# Changing a minibinder against a GreA/GreB domain protein

The target is a Flavobacteriaceae protein containing a transcription elongation factor GreA/GreB C-terminal domain: MKYGKIIIDKKELETLKHLFSNSHNKNDKTYRLSFEKLIDELKEAKVLDSAKIPEDIVRFNSIVTIKTAFDKERTYQIVTPEKSDVANNKISVLAPMGLALFGYAQNDKINWQFPTGISTIEIISVKN

The starting design is a 64-residue minibinder with four helices: MSELEERLIKEIIDAGALGPEELRKVVKRVAKGNKKLTNEIVSAVKNGDSKLFLRLVKKAARLH

The two are predicted to dock like this:
């Protein structure tokens, strides 16, 4: 973890809190595992004003290229739920992948808990 | 585990990471449109039942 903690824009944190309180996926274990991990990381997150956020941090509207344990690169744009469009590689921040990536930096490696096992996600690039 | 089974597992895991709509869409394709098998696999993923998930994917692989 490049910065030792996830880094989050102060205004985007308030948006995330609003989205969490309106979420209907609380009984989905895939969602809960990623959600609970992000909530724990938020306890120690570095919260900054927008002008101070490093350019390599995953945020809303970030275009993120990842590599999974299955050796395939995937590129997604992280969006709010209403803008989700998986056919055009726009994934909701509330999707398990979105929750796993938010606030991490380019070149970070994330252990992502899927119900069938643990997978490692490497962030190859972040475009903001 | 066969190469086919590994590919199907990878597709389902990737789809699950993108959300419930993509998960169901990919699982339906893996199950060759079988509604009962589709519902069983989706439920096993949502419940985190790894043994049942793997058994159901092996069953789906026989359709290919």
């Amino acid at each position: 973890m490049k910065y030792g903690k996830i880094i989050i824009d102060k205004k985007e944190l308030e948006t995330l809190k609003h989205l969490f309180s309106n979420s209907h996926n609380k009984n989905d274990k895939t969602y809960r595992l990623s959600f609970e991990k992000l909530i724990d990381e938020l306890k120690e997150a570095k919260v900054l004003d927008s002008a101070k956020i490093p350019e390599d941090i995953v945020r809303f509207n970030s275009i993120v290229t990842i590599k999974t344990a299955f050796d395939k690169e995937r590129t997604y744009q992280i969006v709010t739920p209403e803008k989700s469009d998986v056919a055009n590689n726009k994934i909701s921040v509330l999707a398990p992948m979105g929750l796993a990536l938010f606030g991490y930096a380019q070149n970070d490696k994330i252990n992502w808990q899927f119900p069938t096992g643990i997978s490692t996600i490497e962030i190859i690039s972040v475009k903001n | 585990m066969s190469e086919l089974e590994e590919r199907l597992i990878k597709e389902i895991i990737d789809a699950g990471a993108l959300g419930p709509e993509e998960l169901r869409k990919v699982v339906k394709r893996v199950a060759k449109g079988n509604k009962k098998l589709t519902n069983e696999i989706v439920s096993a993923v949502k419940n985190g039942d790894s043994k049942l998930f793997l058994r159901l994917v092996k069953k789906a692989a026989r359709l290919h």

The site combines hydrophobic side chains with polar groups. Binder helix 1 rests Ile13 against target Phe70 and Phe114, and Leu18 against target Tyr76, Val86 and Ile91. Binder Asp14 forms a salt bridge with target Arg74, while binder Ala17 and target Met97 hydrogen-bond through their backbones. Helix 4 meets the target loop containing Pro115 and Thr116.

All structures and outcomes here are computed predictions, untested by experiment. Each trial changes the parent sequence, meaning the best design so far, and is compared with it.

## E22D

E22D would impair predicted recognition of the target. True? Yes, recognition would suffer, and the change is dropped.

Binder Glu22, in helix 2, lies against target Val86. Aspartate keeps the charge with less reach, which may matter, but the variant has no reliable pose in which to check.

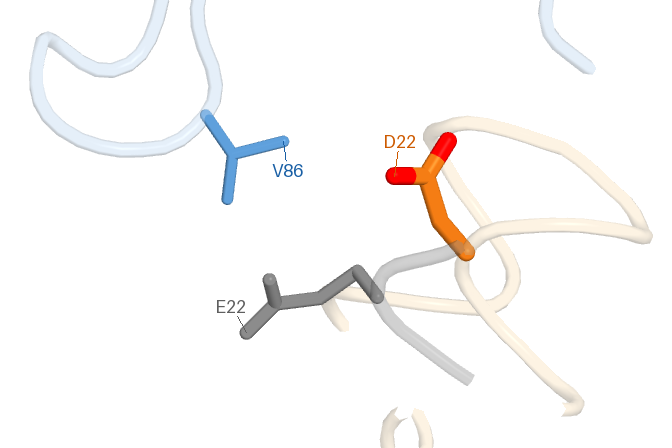
E22D beside target Val86, with the old side chain gray, the new one orange and the target blue. In every panel, a dashed line is a polar contact in that particular model; the discussion ignores those that don't recur across predictions.

## K10Q and G16Q

Is it true that K10Q with G16Q would outperform the parent sequence in predicted binding? It is, by a wide margin, and both changes carry forward.

In binder helix 1, Lys10 touches target Phe70, whereas Gln10 meets target Lys72. Binder Gly16 only grazes target Pro96, but Gln16 reaches target Pro115 and hydrogen-bonds to the Gln113 backbone. Binder Ser50 loses its bond to the target's Pro115 backbone. The amide at 16 plausibly anchors this loop, though the trial cannot divide the credit.

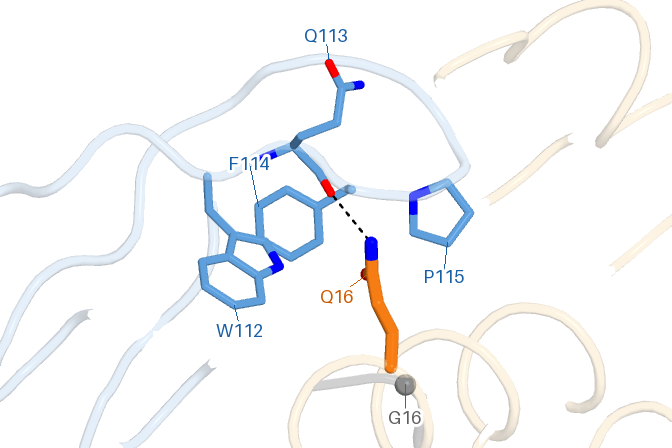
G16Q with target Trp112, Gln113, Phe114 and Pro115.

## D14A and F53I

Is D14A with F53I predicted to be an improvement? No, it is a large step backward.

Binder Ala14 touches target Phe70 but cannot keep the salt bridge to Arg74. In helix 4, binder Phe53 covers target Pro115 and Thr116, while Ile53 hardly reaches Thr116. The pose shifts, and binder Gln16 loses its bond to target Gln113. Either change could be responsible, and neither is kept.

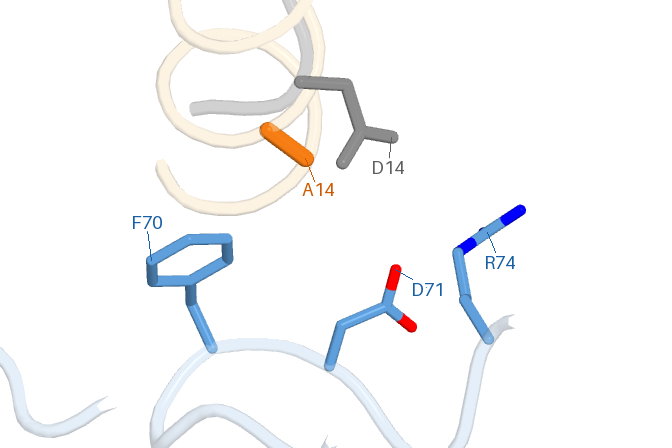
D14A with target Phe70, Asp71 and Arg74.

## D14Q

Would D14Q impair recognition? No, predicted recognition holds steady, and the parent sequence stands.

Binder Gln14 lies against target Arg74 and replaces the salt bridge with a hydrogen bond. A neutral polar partner appears to be enough for this arginine.

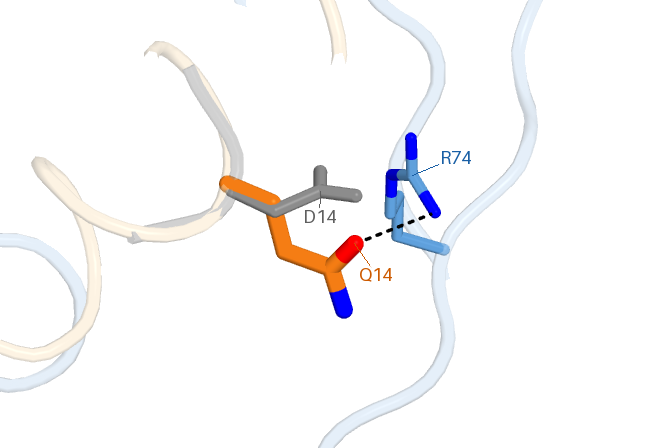
D14Q beside target Arg74.

## Q16W

Would Q16W outperform the parent sequence? No, it is predicted to underperform, so Gln16 stays.

Binder Trp16 spreads across target Thr30, Pro96, Phe114 and Pro115, but gives up the hydrogen bond to the Gln113 backbone. Extra packing, here and elsewhere on helix 1, apparently fails to replace a well-placed amide.

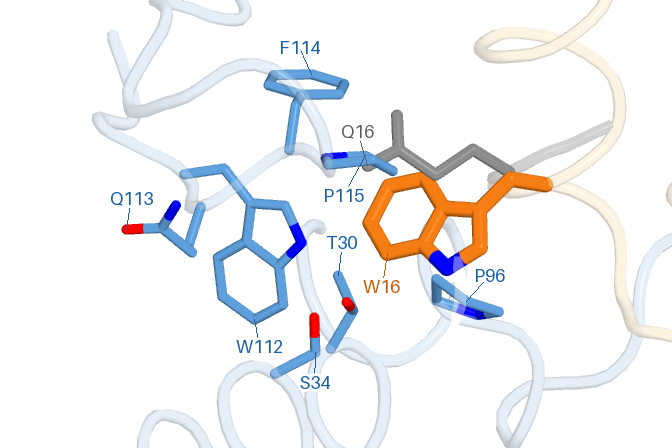
Q16W among target residues including Thr30, Pro96, Gln113, Phe114 and Pro115.

## L8E

Is L8E expected to improve on the parent sequence? No, it fares far worse and is discarded.

Neither leucine nor glutamate at binder position 8 has a lasting target contact. Yet the pose moves, and binder Ile13 leaves target Phe114 and Pro115. Leu8 may help seat helix 1 within the binder's fold, a job poorly suited to a charged side chain.

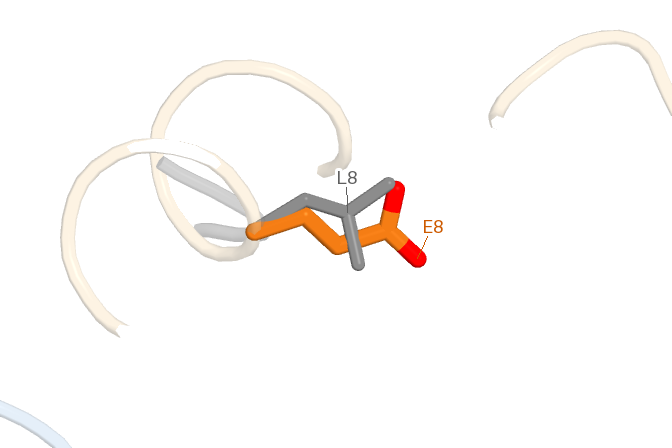
L8E, with the old binder laid onto the new pose and no target residue near enough to draw.

## V45P

V45P would weaken predicted recognition. True? Yes, severely, and valine remains.

Binder Val45, in helix 3, sits against target Pro115, while the variant yields no dependable pose. Proline lacks the backbone NH that helical hydrogen bonding needs, so it probably distorts the helix.

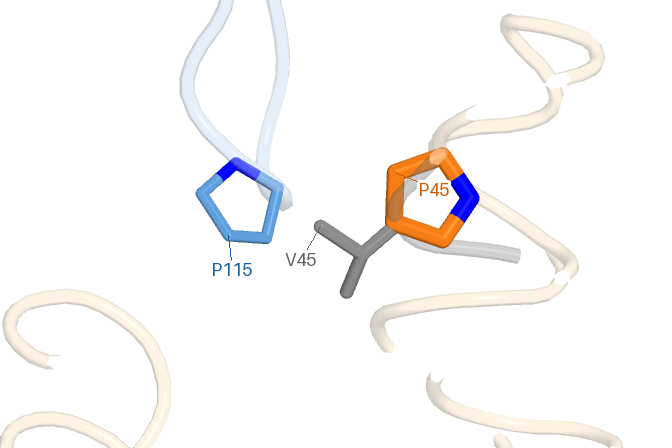
V45P near target Pro115, with the variant laid onto the earlier design's pose.

## A17S

Would A17S beat the parent sequence in modelled binding? No, the two roughly tie, and Ala17 stays.

Either binder residue nestles against target Met97 and hydrogen-bonds to it, backbone to backbone. That bond needs no particular side chain, which may explain why another small residue fits.

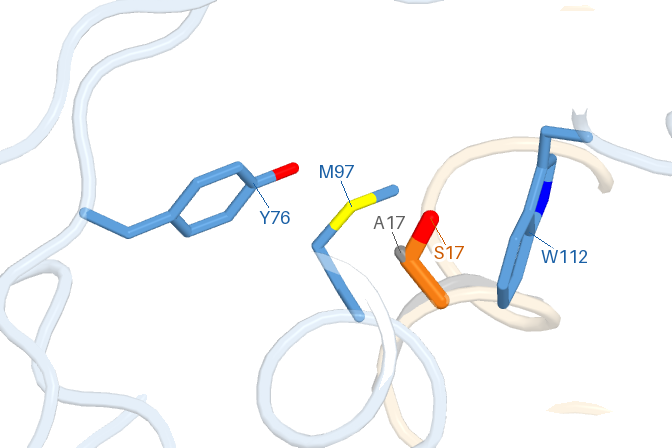
A17S with target Tyr76, Met97 and Trp112.

## R24I

Is R24I predicted to be an improvement? Yes, and it joins K10Q and G16Q in the parent sequence.

Binder position 24, in helix 2, makes no persistent target contact before or after, so the contacts do not explain the gain. An effect on the binder's own packing is one possibility.

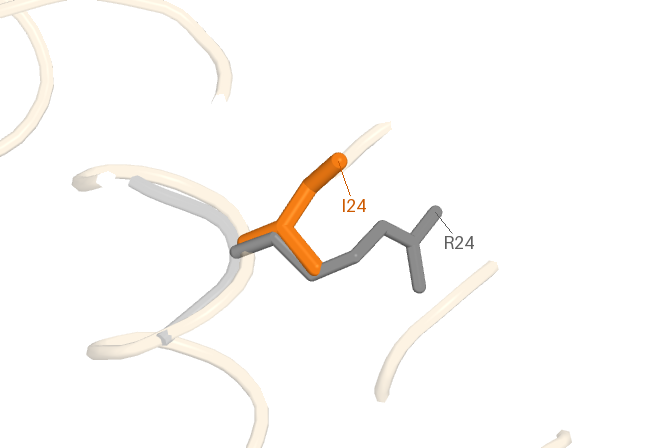
R24I, with no target residue close enough to draw.

## V45S

Would V45S impair recognition? Yes, predicted recognition declines, and the change is dropped.

Binder Ser45 still touches target Pro115, and binder Lys46 gains a backbone hydrogen bond to target Gln113. However, binder Gln16 loses the hydrogen bonds it makes in the current parent sequence, to target Trp112 and the Gln113 backbone. Valine's nonpolar bulk may hold this loop in a better position.

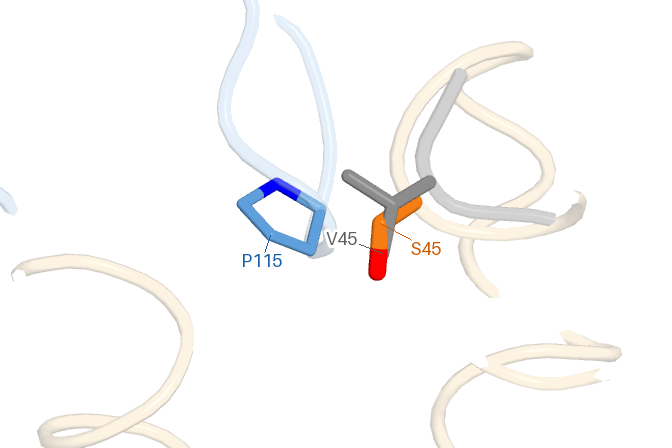
V45S beside target Pro115.

## Q16I

Is it true that Q16I would outperform the parent sequence? No, it is predicted to fall far short and is set aside.

Binder Ile16 contacts target Trp112 and Pro115, but its hydrocarbon side chain cannot make glutamine's hydrogen bonds. Binder Pro20 also leaves target Asp28, and binder Val45 leaves target Pro115. As with tryptophan, packing seems a poor substitute for the amide.

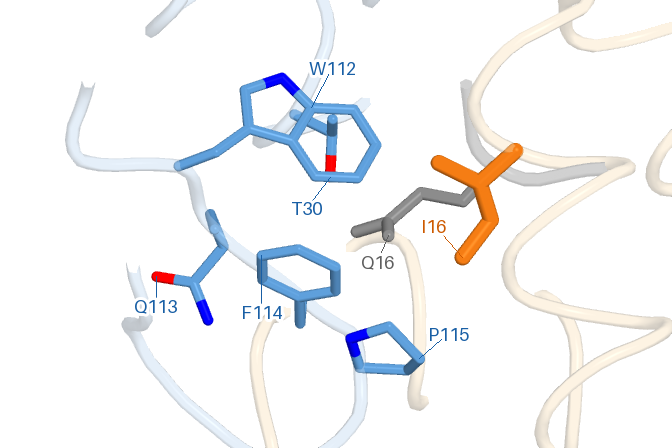
Q16I with target Thr30 and Trp112 through Pro115.

## D14E

Is D14E a predicted improvement? No, it is a step backward, so Asp14 stays.

Binder Glu14 touches target Arg74 without forming the salt bridge, although binder Gln10 gains a hydrogen bond to that arginine. Glutamine is just as long and is tolerated, so a direct polar bond from position 14 seems to matter more than charge or length alone.

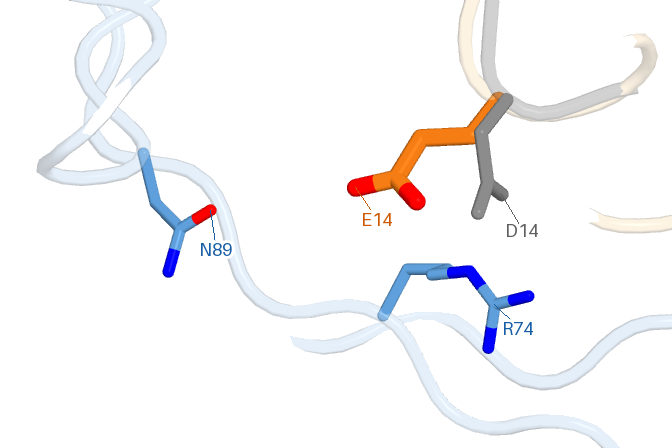
D14E with target Arg74 and Asn89.

## Q10E and A31T

Q10E with A31T would impair recognition. True? Not true: predicted recognition is about the same, and neither change is kept.

Binder Gln10 lies against target Lys72 and Arg74, and Glu10 against target Phe70 and Lys72, with no salt bridge to show for its charge. Binder position 31, in helix 2, has no regular target contact in either form.

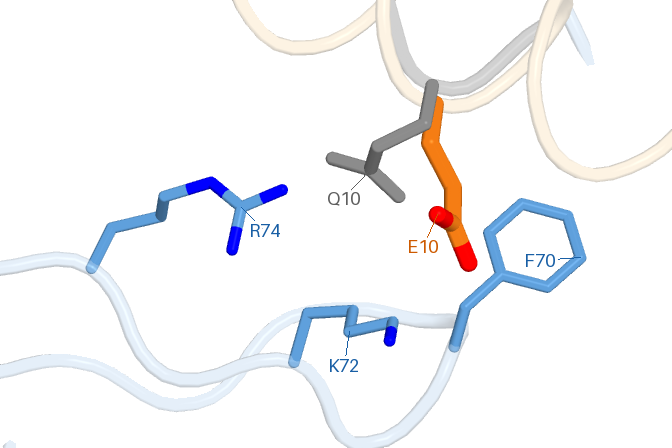
Q10E with target Phe70, Lys72 and Arg74.

## I13Y and F53I

Would I13Y with F53I outperform the parent sequence? No, the pair is predicted to underperform badly and is discarded.

Binder Ile13 fits among target Phe70, Phe114 and Pro115, whereas the larger Tyr13 meets target Thr116 instead. Binder Ile53 loses phenylalanine's hold on target Pro115 and Thr116, and binder Gln16 switches its hydrogen bonding from target Trp112 and Gln113 to Thr30. Both pairs containing F53I fare far worse, but neither isolates it.

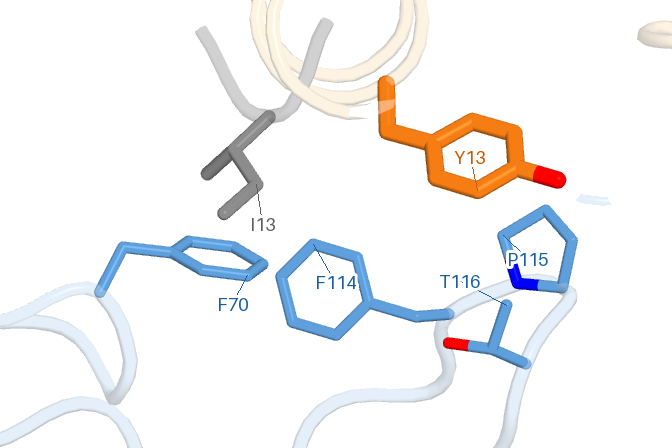
I13Y with target Phe70, Phe114, Pro115 and Thr116.

## K46F

Is K46F predicted to be an improvement? No, it is roughly equal, and Lys46 stays.

Binder Lys46, in helix 3, only brushes target Thr30. Phe46 settles against target Asp28, while binder Gln10 loses touch with target Lys72. An aromatic ring probably gains little beside an acidic loop residue.

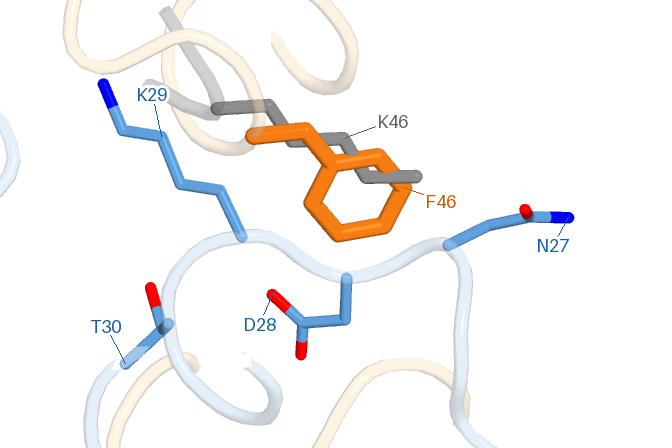
K46F with target Asn27, Asp28, Lys29 and Thr30.

## P20F

Would P20F impair recognition? No, modelled recognition stays level, and the parent sequence is unchanged.

Binder Pro20, in helix 2, leans on target Asp28. Phe20 keeps no stable target contact, while binder Gln16 adds packing against target Trp112. The Asp28 contact looks dispensable.

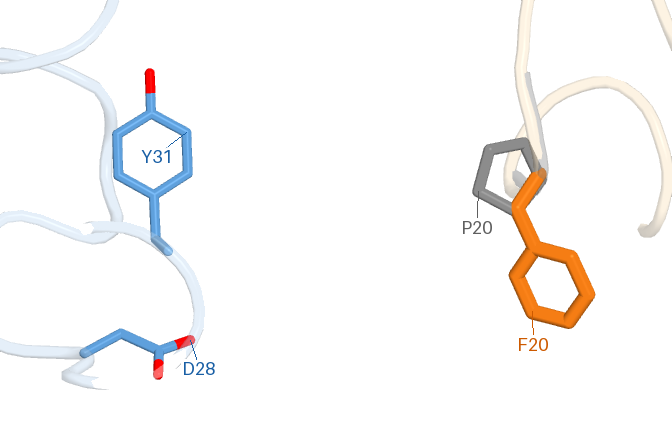
P20F with target Asp28 and Tyr31.

## P20H and K46M

Would P20H with K46M beat the parent sequence in predicted binding? No, the designs about tie, and neither change carries forward.

Binder His20 only skims target Asp28, where proline rests against it. Binder Met46 trades a faint contact with target Thr30 for faint ones with Asp28 and Lys29. Both binder positions appear to lie on a tolerant rim.

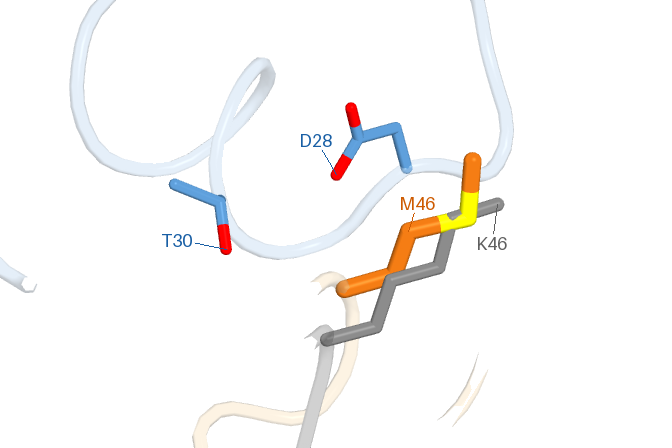
K46M with target Asp28 and Thr30.

## What this target wants from a binder

The best design carries K10Q, G16Q and R24I: MSELEERLIQEIIDAQALGPEELIKVVKRVAKGNKKLTNEIVSAVKNGDSKLFLRLVKKAARLH

It is predicted to be far better than the start, and its interface is modelled with confidence.

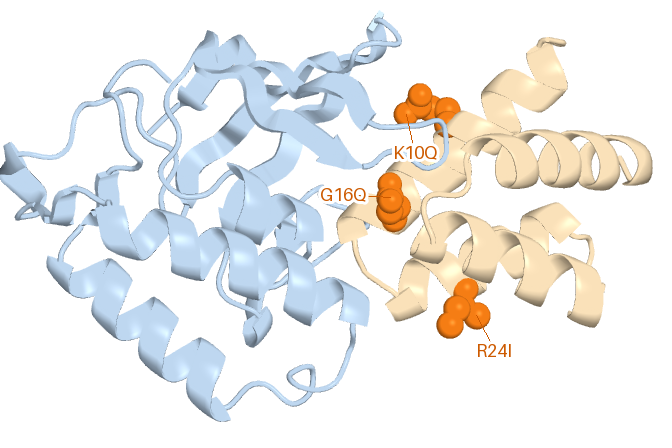
The final complex, with the target pale blue, the binder pale orange and side chains that differ from the start as orange spheres.

The predictions favor a helix 1 that combines hydrophobic packing with well-placed polar groups. Binder Ile13 sits among target Phe70, Phe114 and Pro115, and binder Leu18 covers target Val86 and Ile91, though neither is varied alone. A small residue, alanine or serine, suits binder position 17 against target Met97. Binder position 14 does best with aspartate or glutamine bonded to target Arg74, and position 16 with glutamine bonded to target Trp112 and the Gln113 backbone.

Around target Pro115, the favored designs keep the nonpolar binder residues Val45 and Phe53. Away from the interface, they have Leu8 and Ile24. Binder positions 20 and 46 tolerate the replacements tried, as do 10 and 31 when changed together.

In the binder, the predictions argue against hydrophobic replacements at 16, glutamate at 8 or 14, serine or proline at 45, and F53I paired with D14A or I13Y. They favor preserving the polar bonds to the target's Arg74 and Gln113 backbone over simply covering more surface.